# Fitting a nanobody to a YdhG-like protein

The surface this nanobody covers is a patchwork of strands, loops and stretches of helix, mixing aromatic side chains with polar and charged ones. It belongs to a YdhG-like domain-containing protein from Alkalibacterium, and the sequence used may be just one domain of it. All structures and changes in binding here are computed, not measured.

Target: MDTFDEYLKAIDDEEMRQKISDIYQHVEKEFPDLGKRIAWSQPMYTDHDTFIIAFSAARNHISVAPEKAALRKFKEEIEGAEYELLKETFKIKRKQPVNYDLLDEMIRYNIEDKKDCTTFWRK

Starting nanobody: QVQLVESGGGLVQAGDSLRLSCAASGRDDEHFLMGWFRQAPGKERERVASIGLDYYFIDYADSVKGRFTISRDNAKRTLYLQMNTLKPEDTAVYYCAAFVFPHDIYWGQGTQVTVSS

Predicted structure:
Amino acid sequence: MDTFDEYLKAIDDEEMRQKISDIYQHVEKEFPDLGKRIAWSQPMYTDHDTFIIAFSAARNHISVAPEKAALRKFKEEIEGAEYELLKETFKIKRKQPVNYDLLDEMIRYNIEDKKDCTTFWRK
Amino acid sequence: QVQLVESGGGLVQAGDSLRLSCAASGRDDEHFLMGWFRQAPGKERERVASIGLDYYFIDYADSVKGRFTISRDNAKRTLYLQMNTLKPEDTAVYYCAAFVFPHDIYWGQGTQVTVSS
Repeated sequence: MDTFDEYLKAIDDEEMRQKISDIYQHVEKEFPDLGKRIAWSQPMYTDHDTFIIAFSAARNHISVAPEKAALRKFKEEIEGAEYELLKETFKIKRKQPVNYDLLDEMIRYNIEDKKDCTTFWRK
Repeated sequence: QVQLVESGGGLVQAGDSLRLSCAASGRDDEHFLMGWFRQAPGKERERVASIGLDYYFIDYADSVKGRFTISRDNAKRTLYLQMNTLKPEDTAVYYCAAFVFPHDIYWGQGTQVTVSS
């Protein structure tokens, strides 16, 4: 599996496939200069070869992985949207609306905060 | 922290079956990918099988395809490897791995599988 399209085709639940596809379309429209990469069978967005954010589909939620720094920065907003916050990710459940403004803010934060980063992950 | 504990290894004869289990503990992480790896004496650790989050993105090493089956039970936080038609070249220490996004890999202590000819 080497592309986002191949990842999407592997999702056999049409509702979940559409939900994550809508997120990908939004991110690519709003941040067209982000790179795209598949690692560990997970689609990832990058900027100048550093990790920015990843979105993965499960059967009943979308997993959002923005790195720990962004989770700490936006903790109150994540919990205010009623998303389940984990150590490295948060979950957008199947029935929950996607808060696109929050996703945009996280992506902008990571792009700016990592602009001088020379490694793929934050240290 | 994630802790992984393997069980089910042992000594068997060629052609036998064995089922490995891996119990995961630690509540705050999603395990985007889990897998079984093995290391024979004098060799590098190699991937045997991996399984993704609830969508069953399953992959096998060519050497075990058709003989081994990976599965997971997310409610029990347990990973399994069903090993059928075992061969002497399957002899190795088998390790459970959990890949916690973005970059952490957690390993179990390993369980010995020995297949006599």

Residues are numbered sequentially along each chain, not by an antibody scheme. Mutations are always in the nanobody, whose binding loops are CDR1, CDR2 and CDR3. Each mutant is made from, and compared with, the parent sequence, meaning the best design so far.

## CDR1 and CDR2

What happens with D29E and E30R, side by side in CDR1?

Result: Computed binding goes down. The mutations lengthen one acid and reverse the charge of the next. Neither the start nor this mutant can be placed reliably on the target, so the comparison is uncertain and contacts cannot explain it.

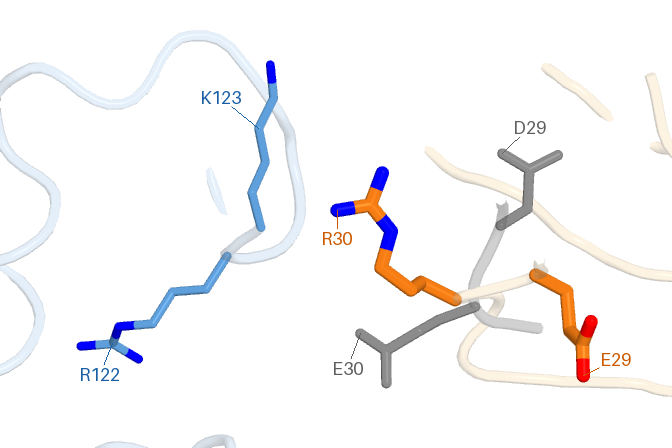
D29E and E30R near target R122 and K123, with the old binder laid onto the new pose and, as in all close-ups, old side chains gray, new ones orange and target residues blue. Only one of the repeated predictions is pictured each time, with dashes for its possible hydrogen bonds; a bond that most other predictions lack is treated as absent in the text.

How do L33A in CDR1 and F57I in CDR2 fare?

Result: The pair is predicted to improve binding and enters the parent sequence. A credible pose appears, with A33 against target W40 and I57 against target Y7, A10 and I11. Smaller hydrophobic side chains may let the surfaces meet, though neither mutation can claim the credit alone.

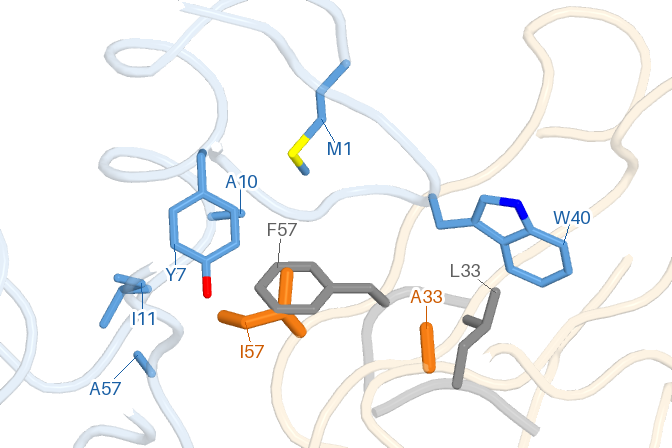
L33A and F57I with target Y7, A10, I11 and W40.

What about S50A and I57F, both in CDR2?

Result: Predicted binding falls, and the pose becomes unreliable again. Alanine lacks the hydroxyl that S50 uses to hydrogen-bond to target S41, while phenylalanine puts a bulky ring back beside target Y7, A10 and I11. Either could be responsible.

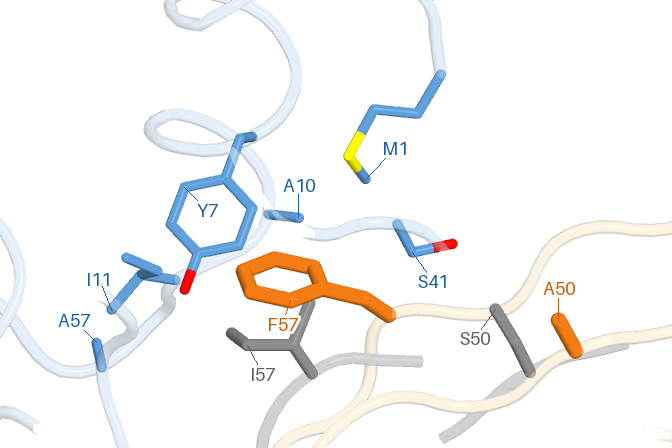
S50A and I57F with target Y7, A10, I11 and S41.

Does E30H in CDR1, with L53V in CDR2, make a difference?

Result: Computed binding stays about level, so the parent sequence stands. E30 lies along target L86, K87 and E88, hydrogen-bonding to the backbone of the last two, whereas H30 finds no lasting partner. L53 rests on target A58, which the shorter valine only grazes. Neither original contact appears essential.

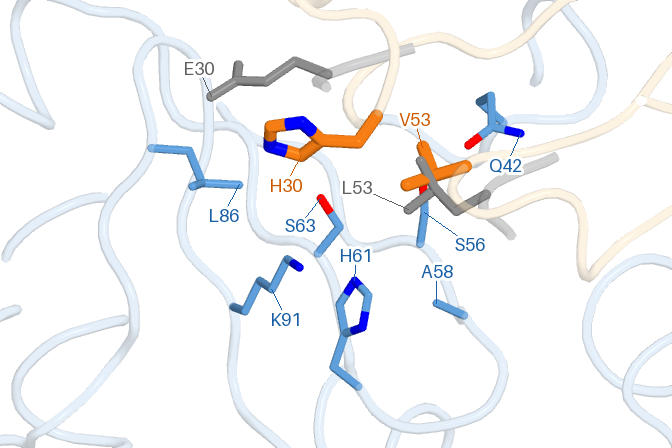
E30H and L53V with target A58, H61, S63 and L86.

And F32L in CDR1 with D54E in CDR2?

Result: No real change in binding is predicted, and neither is kept. Of the target residues F32 touches, leucine retains Q42 but loses A65 and T89. D54 only skims the target, while the longer glutamate settles against its A58 and H61 and forms a salt bridge with its K91. Gain and loss may cancel.

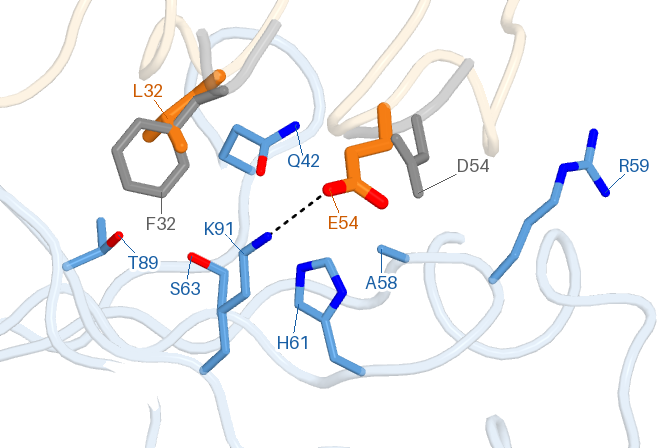
F32L and D54E with target Q42, A58, H61, T89 and K91.

## Aromatic side chains in CDR3 and CDR2

What comes of E30D in CDR1 and F99G in CDR3?

Result: Computed binding hardly moves, and the parent sequence stays. The shorter D30 lets go of the target's L86 to E88 loop. F99 lies against target W40, M44 and W121, but glycine merely brushes W40. The contacts do not explain why these losses cost so little.

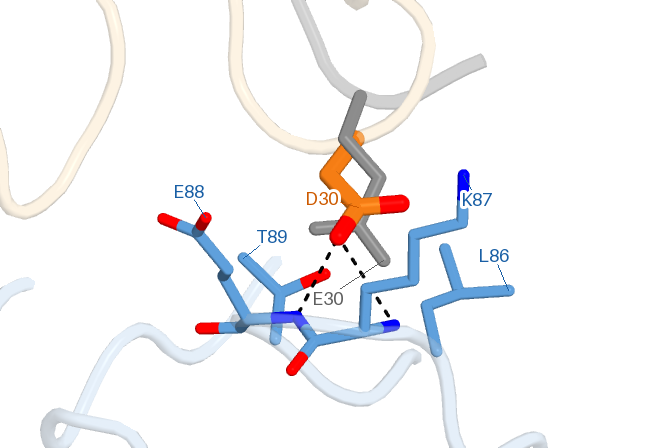
E30D beside target L86, K87, E88 and T89.

How does CDR2 respond to Y55F and Y56F?

Result: The mutant is predicted to bind about as well and is set aside. Position 55 only grazes target R59 either way. F56 loses the tyrosine's hydrogen bonds to target D12 and D13 but still nestles among target I11, A57, A58 and R59, adding D13 and M16. The ring seems to matter more than its hydroxyl.

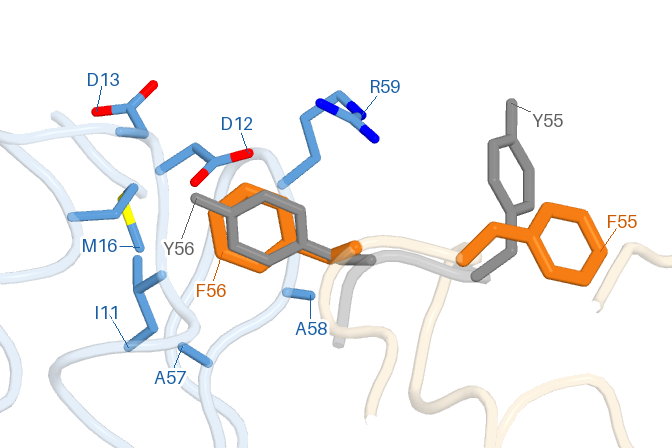
Y55F and Y56F with target I11, D12, D13, M16 and R59.

What do Y56W in CDR2 and A98I in CDR3 do?

Result: Predicted binding is essentially unchanged, so neither carries forward. Tryptophan occupies the same site as tyrosine and also hydrogen-bonds to target D12, suggesting room for various aromatic rings. Position 98 makes no steady contact before or after. As in the previous mutant, the nanobody's R27 loses its salt bridge with target E88.

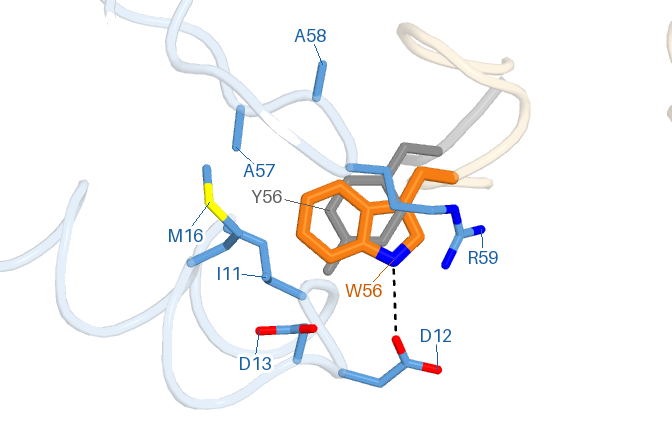
Y56W with target I11, D12, M16, A57, A58 and R59.

## Around the target's strands

How do L53E in CDR2 and P102D in CDR3 perform?

Result: Computed binding goes up, and both join the parent sequence. Where leucine simply leans on target A58, glutamate hydrogen-bonds to target H61 and S63, polar partners that a hydrocarbon cannot satisfy. D102 trades proline's contact with target W121 for one with K68, though it sits near the like-charged target E67. The nanobody's H103 also gains a backbone hydrogen bond to target W121. The two mutations' shares cannot be separated.

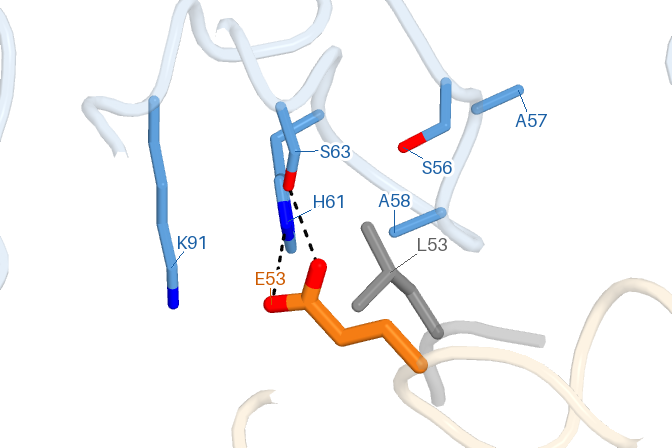
L53E with target A58, H61, S63 and K91.

What follows from D54E in CDR2 and F101E in CDR3?

Result: The pair is predicted to impair binding severely, and no dependable pose remains. In the parent sequence, D54 touches target A58, and F101 sits among target Q42, F51, A54, A65 and W121. Since D54E was tolerated in an earlier pairing, the likelier cause is a charge replacing the ring in that largely hydrophobic site.

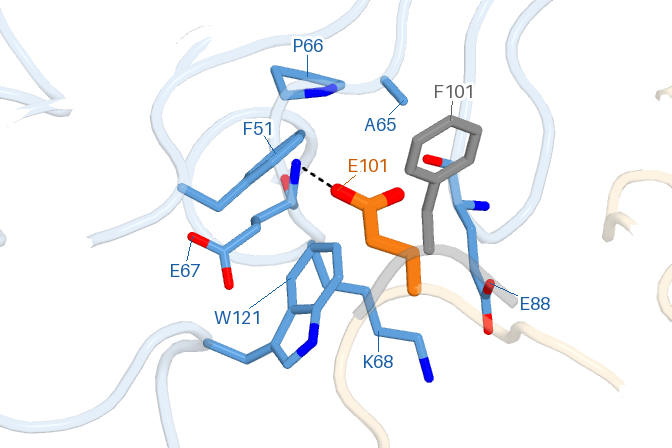
F101E with target F51, A65, E67, E88 and W121.

What about Y56V and I57Y, neighbors in CDR2?

Result: Binding is predicted to weaken. Valine keeps target I11, A57 and A58 but loses R59 and the hydrogen bonds to D12 and D13. Y57 gives up target I11 and reaches toward S41 and Q42, hydrogen-bonding to the latter. The outcome fits a preference for a ring at 56 and something smaller at 57, without isolating either.

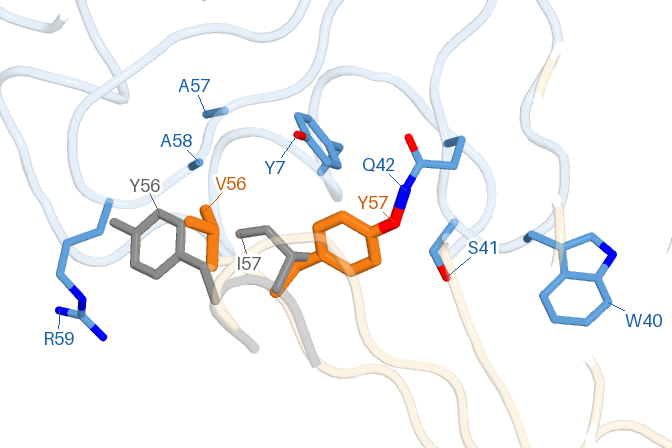
Y56V and I57Y with target Y7, S41, Q42, A57, A58 and R59.

## The neighborhood of target W40 and W121

What does F99A in CDR3 do on its own?

Result: Computed binding drops. F99 now spans target W40, Q42, M44 and W121, and alanine reaches only W40. Lost hydrophobic contact is a plausible cause, but glycine was tolerated here alongside E30D in an earlier parent sequence, so the ring's value seems to depend on its surroundings.

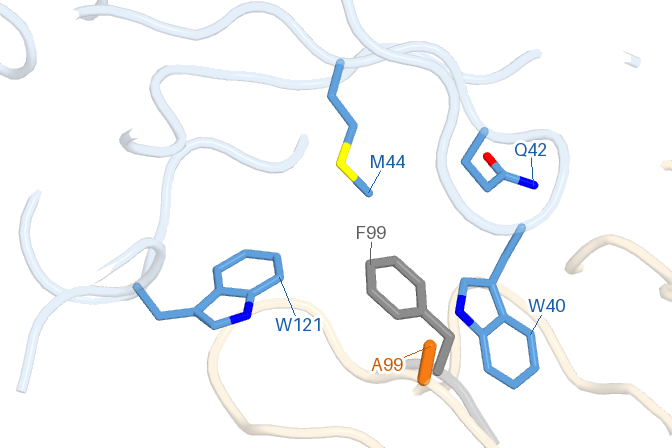
F99A with target W40, Q42, M44 and W121.

And S50M, alone in CDR2?

Result: This mutation is predicted to improve binding and is carried forward. Serine's hydrogen bond to target S41 gives way to methionine lying against both S41 and W40. A long, flexible, nonpolar side chain suits a tryptophan neighbor and probably fills space that serine or alanine leaves open. The nanobody's D59 also gains contact with target S41.

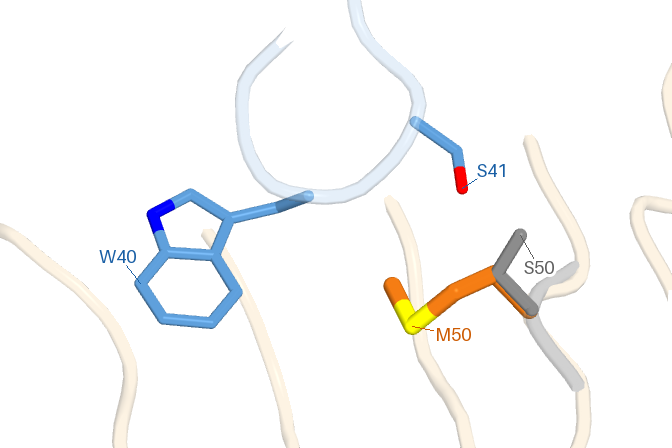
S50M with target W40 and S41.

How do E30D in CDR1 and F101W in CDR3 work out?

Result: Predicted binding rises, and both pass into the parent sequence. Position 30 by now has no steady contact as either acid. W101 keeps the phenylalanine's target partners, Q42, M44, F51, A54, A65 and W121, and extends to E88 and T89. The larger ring probably fills the site better, although it is not tested alone. The gain comes despite the neighboring D102 losing a salt bridge with target K68.

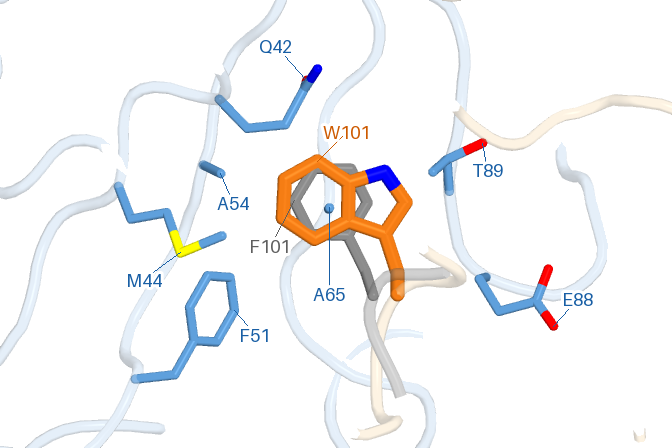
F101W with target Q42, M44, F51, A54, A65, E88 and T89.

What is the effect of D104P in CDR3?

Result: Computed binding falls sharply. D104 only brushes target W121, and proline makes no steady contact, a difference too small to explain the outcome. Proline restricts the backbone and may distort the loop carrying W101. Contacts shift far away too, with the nanobody's Y56 losing its hydrogen bond to target D12.

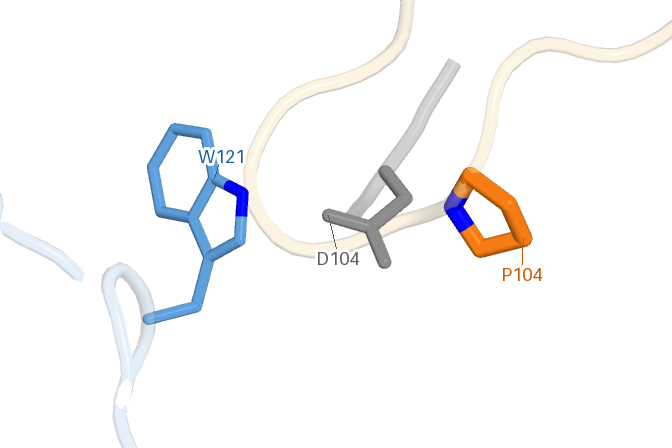
D104P beside target W121.

## CDR2 and the target's N-terminal region

What happens with D54S and Y56D in CDR2?

Result: A large loss of binding is predicted. S54 stays against target A58, exchanging a backbone hydrogen bond to R59 for bonds to the A57 and A58 backbone. D56, however, holds none of the tyrosine's contacts. A short acid cannot cover target I11 as a ring does and may be repelled by target D12 and D13, making Y56D the stronger suspect.

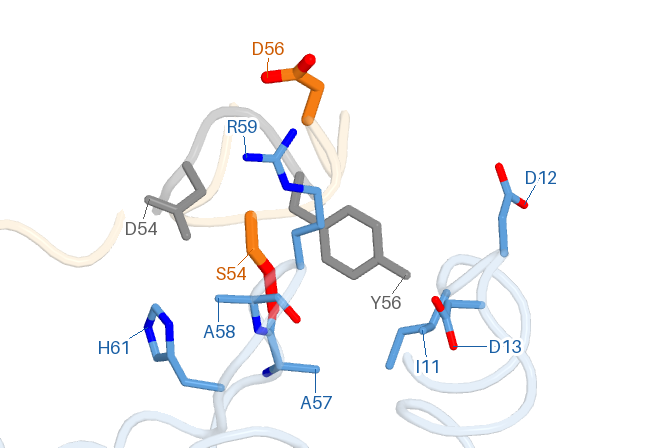
D54S and Y56D with target I11, D12, D13, A57, A58 and R59.

What does D59G in CDR2 change?

Result: It is predicted to impair binding greatly. The nanobody's D59 touches target M1 and S41, hydrogen-bonding to the backbone of M1 and to S41. Glycine does none of this, and D54's backbone bond to target R59 also disappears. The aspartate probably anchors this edge of the interface, and glycine's flexibility may add to the cost.

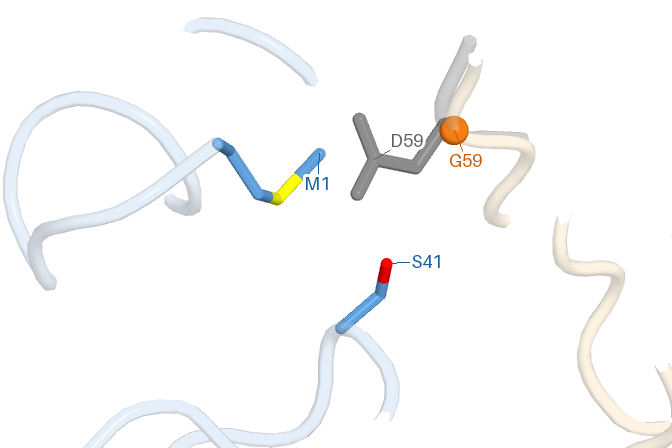
D59G with target M1 and S41.

## What this target wants

The best design carries E30D, L33A, S50M, L53E, F57I, F101W and P102D. It is predicted to bind far better than the start, with a confidently modelled interface.

Final nanobody: QVQLVESGGGLVQAGDSLRLSCAASGRDDDHFAMGWFRQAPGKERERVAMIGEDYYIIDYADSVKGRFTISRDNAKRTLYLQMNTLKPEDTAVYYCAAFVWDHDIYWGQGTQVTVSS

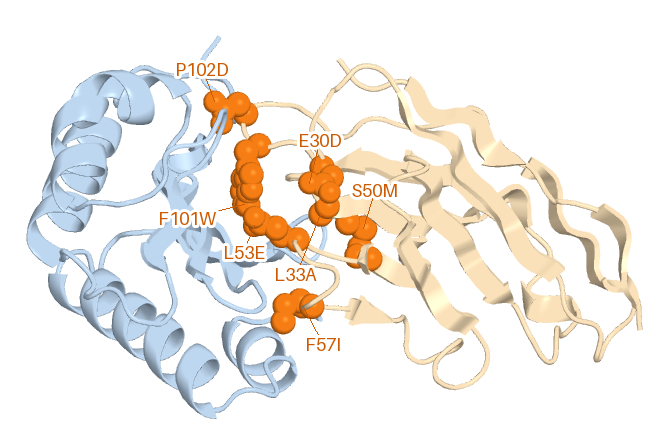
The final complex, with the target pale blue, the nanobody pale orange and side chains that differ from the start as orange spheres.

In CDR3, the predictions favor a large aromatic at 101, ideally tryptophan, against target M44, F51, A65 and W121, supported by phenylalanine at 99. Target W40 suits hydrophobic company, supplied by the nanobody's F99, M50 and I105 and its framework residues F37 and W107.

In CDR2, they favor an aromatic ring at 56 beside target I11 and R59, and isoleucine at 57 against target Y7, A10 and I11. Polar partners complete the fit: glutamate at 53 for target H61 and S63, and aspartate at 59 for target M1 and S41. CDR1 appears more forgiving, especially at 30, though A33 arrives with the first credible pose.

The predictions argue most directly against glycine at 59, proline at 104 and, in the later interface, alanine at 99. Evidence from paired mutations also warns against an acid at 101, a small or acidic side chain at 56, and a bulky ring at 57.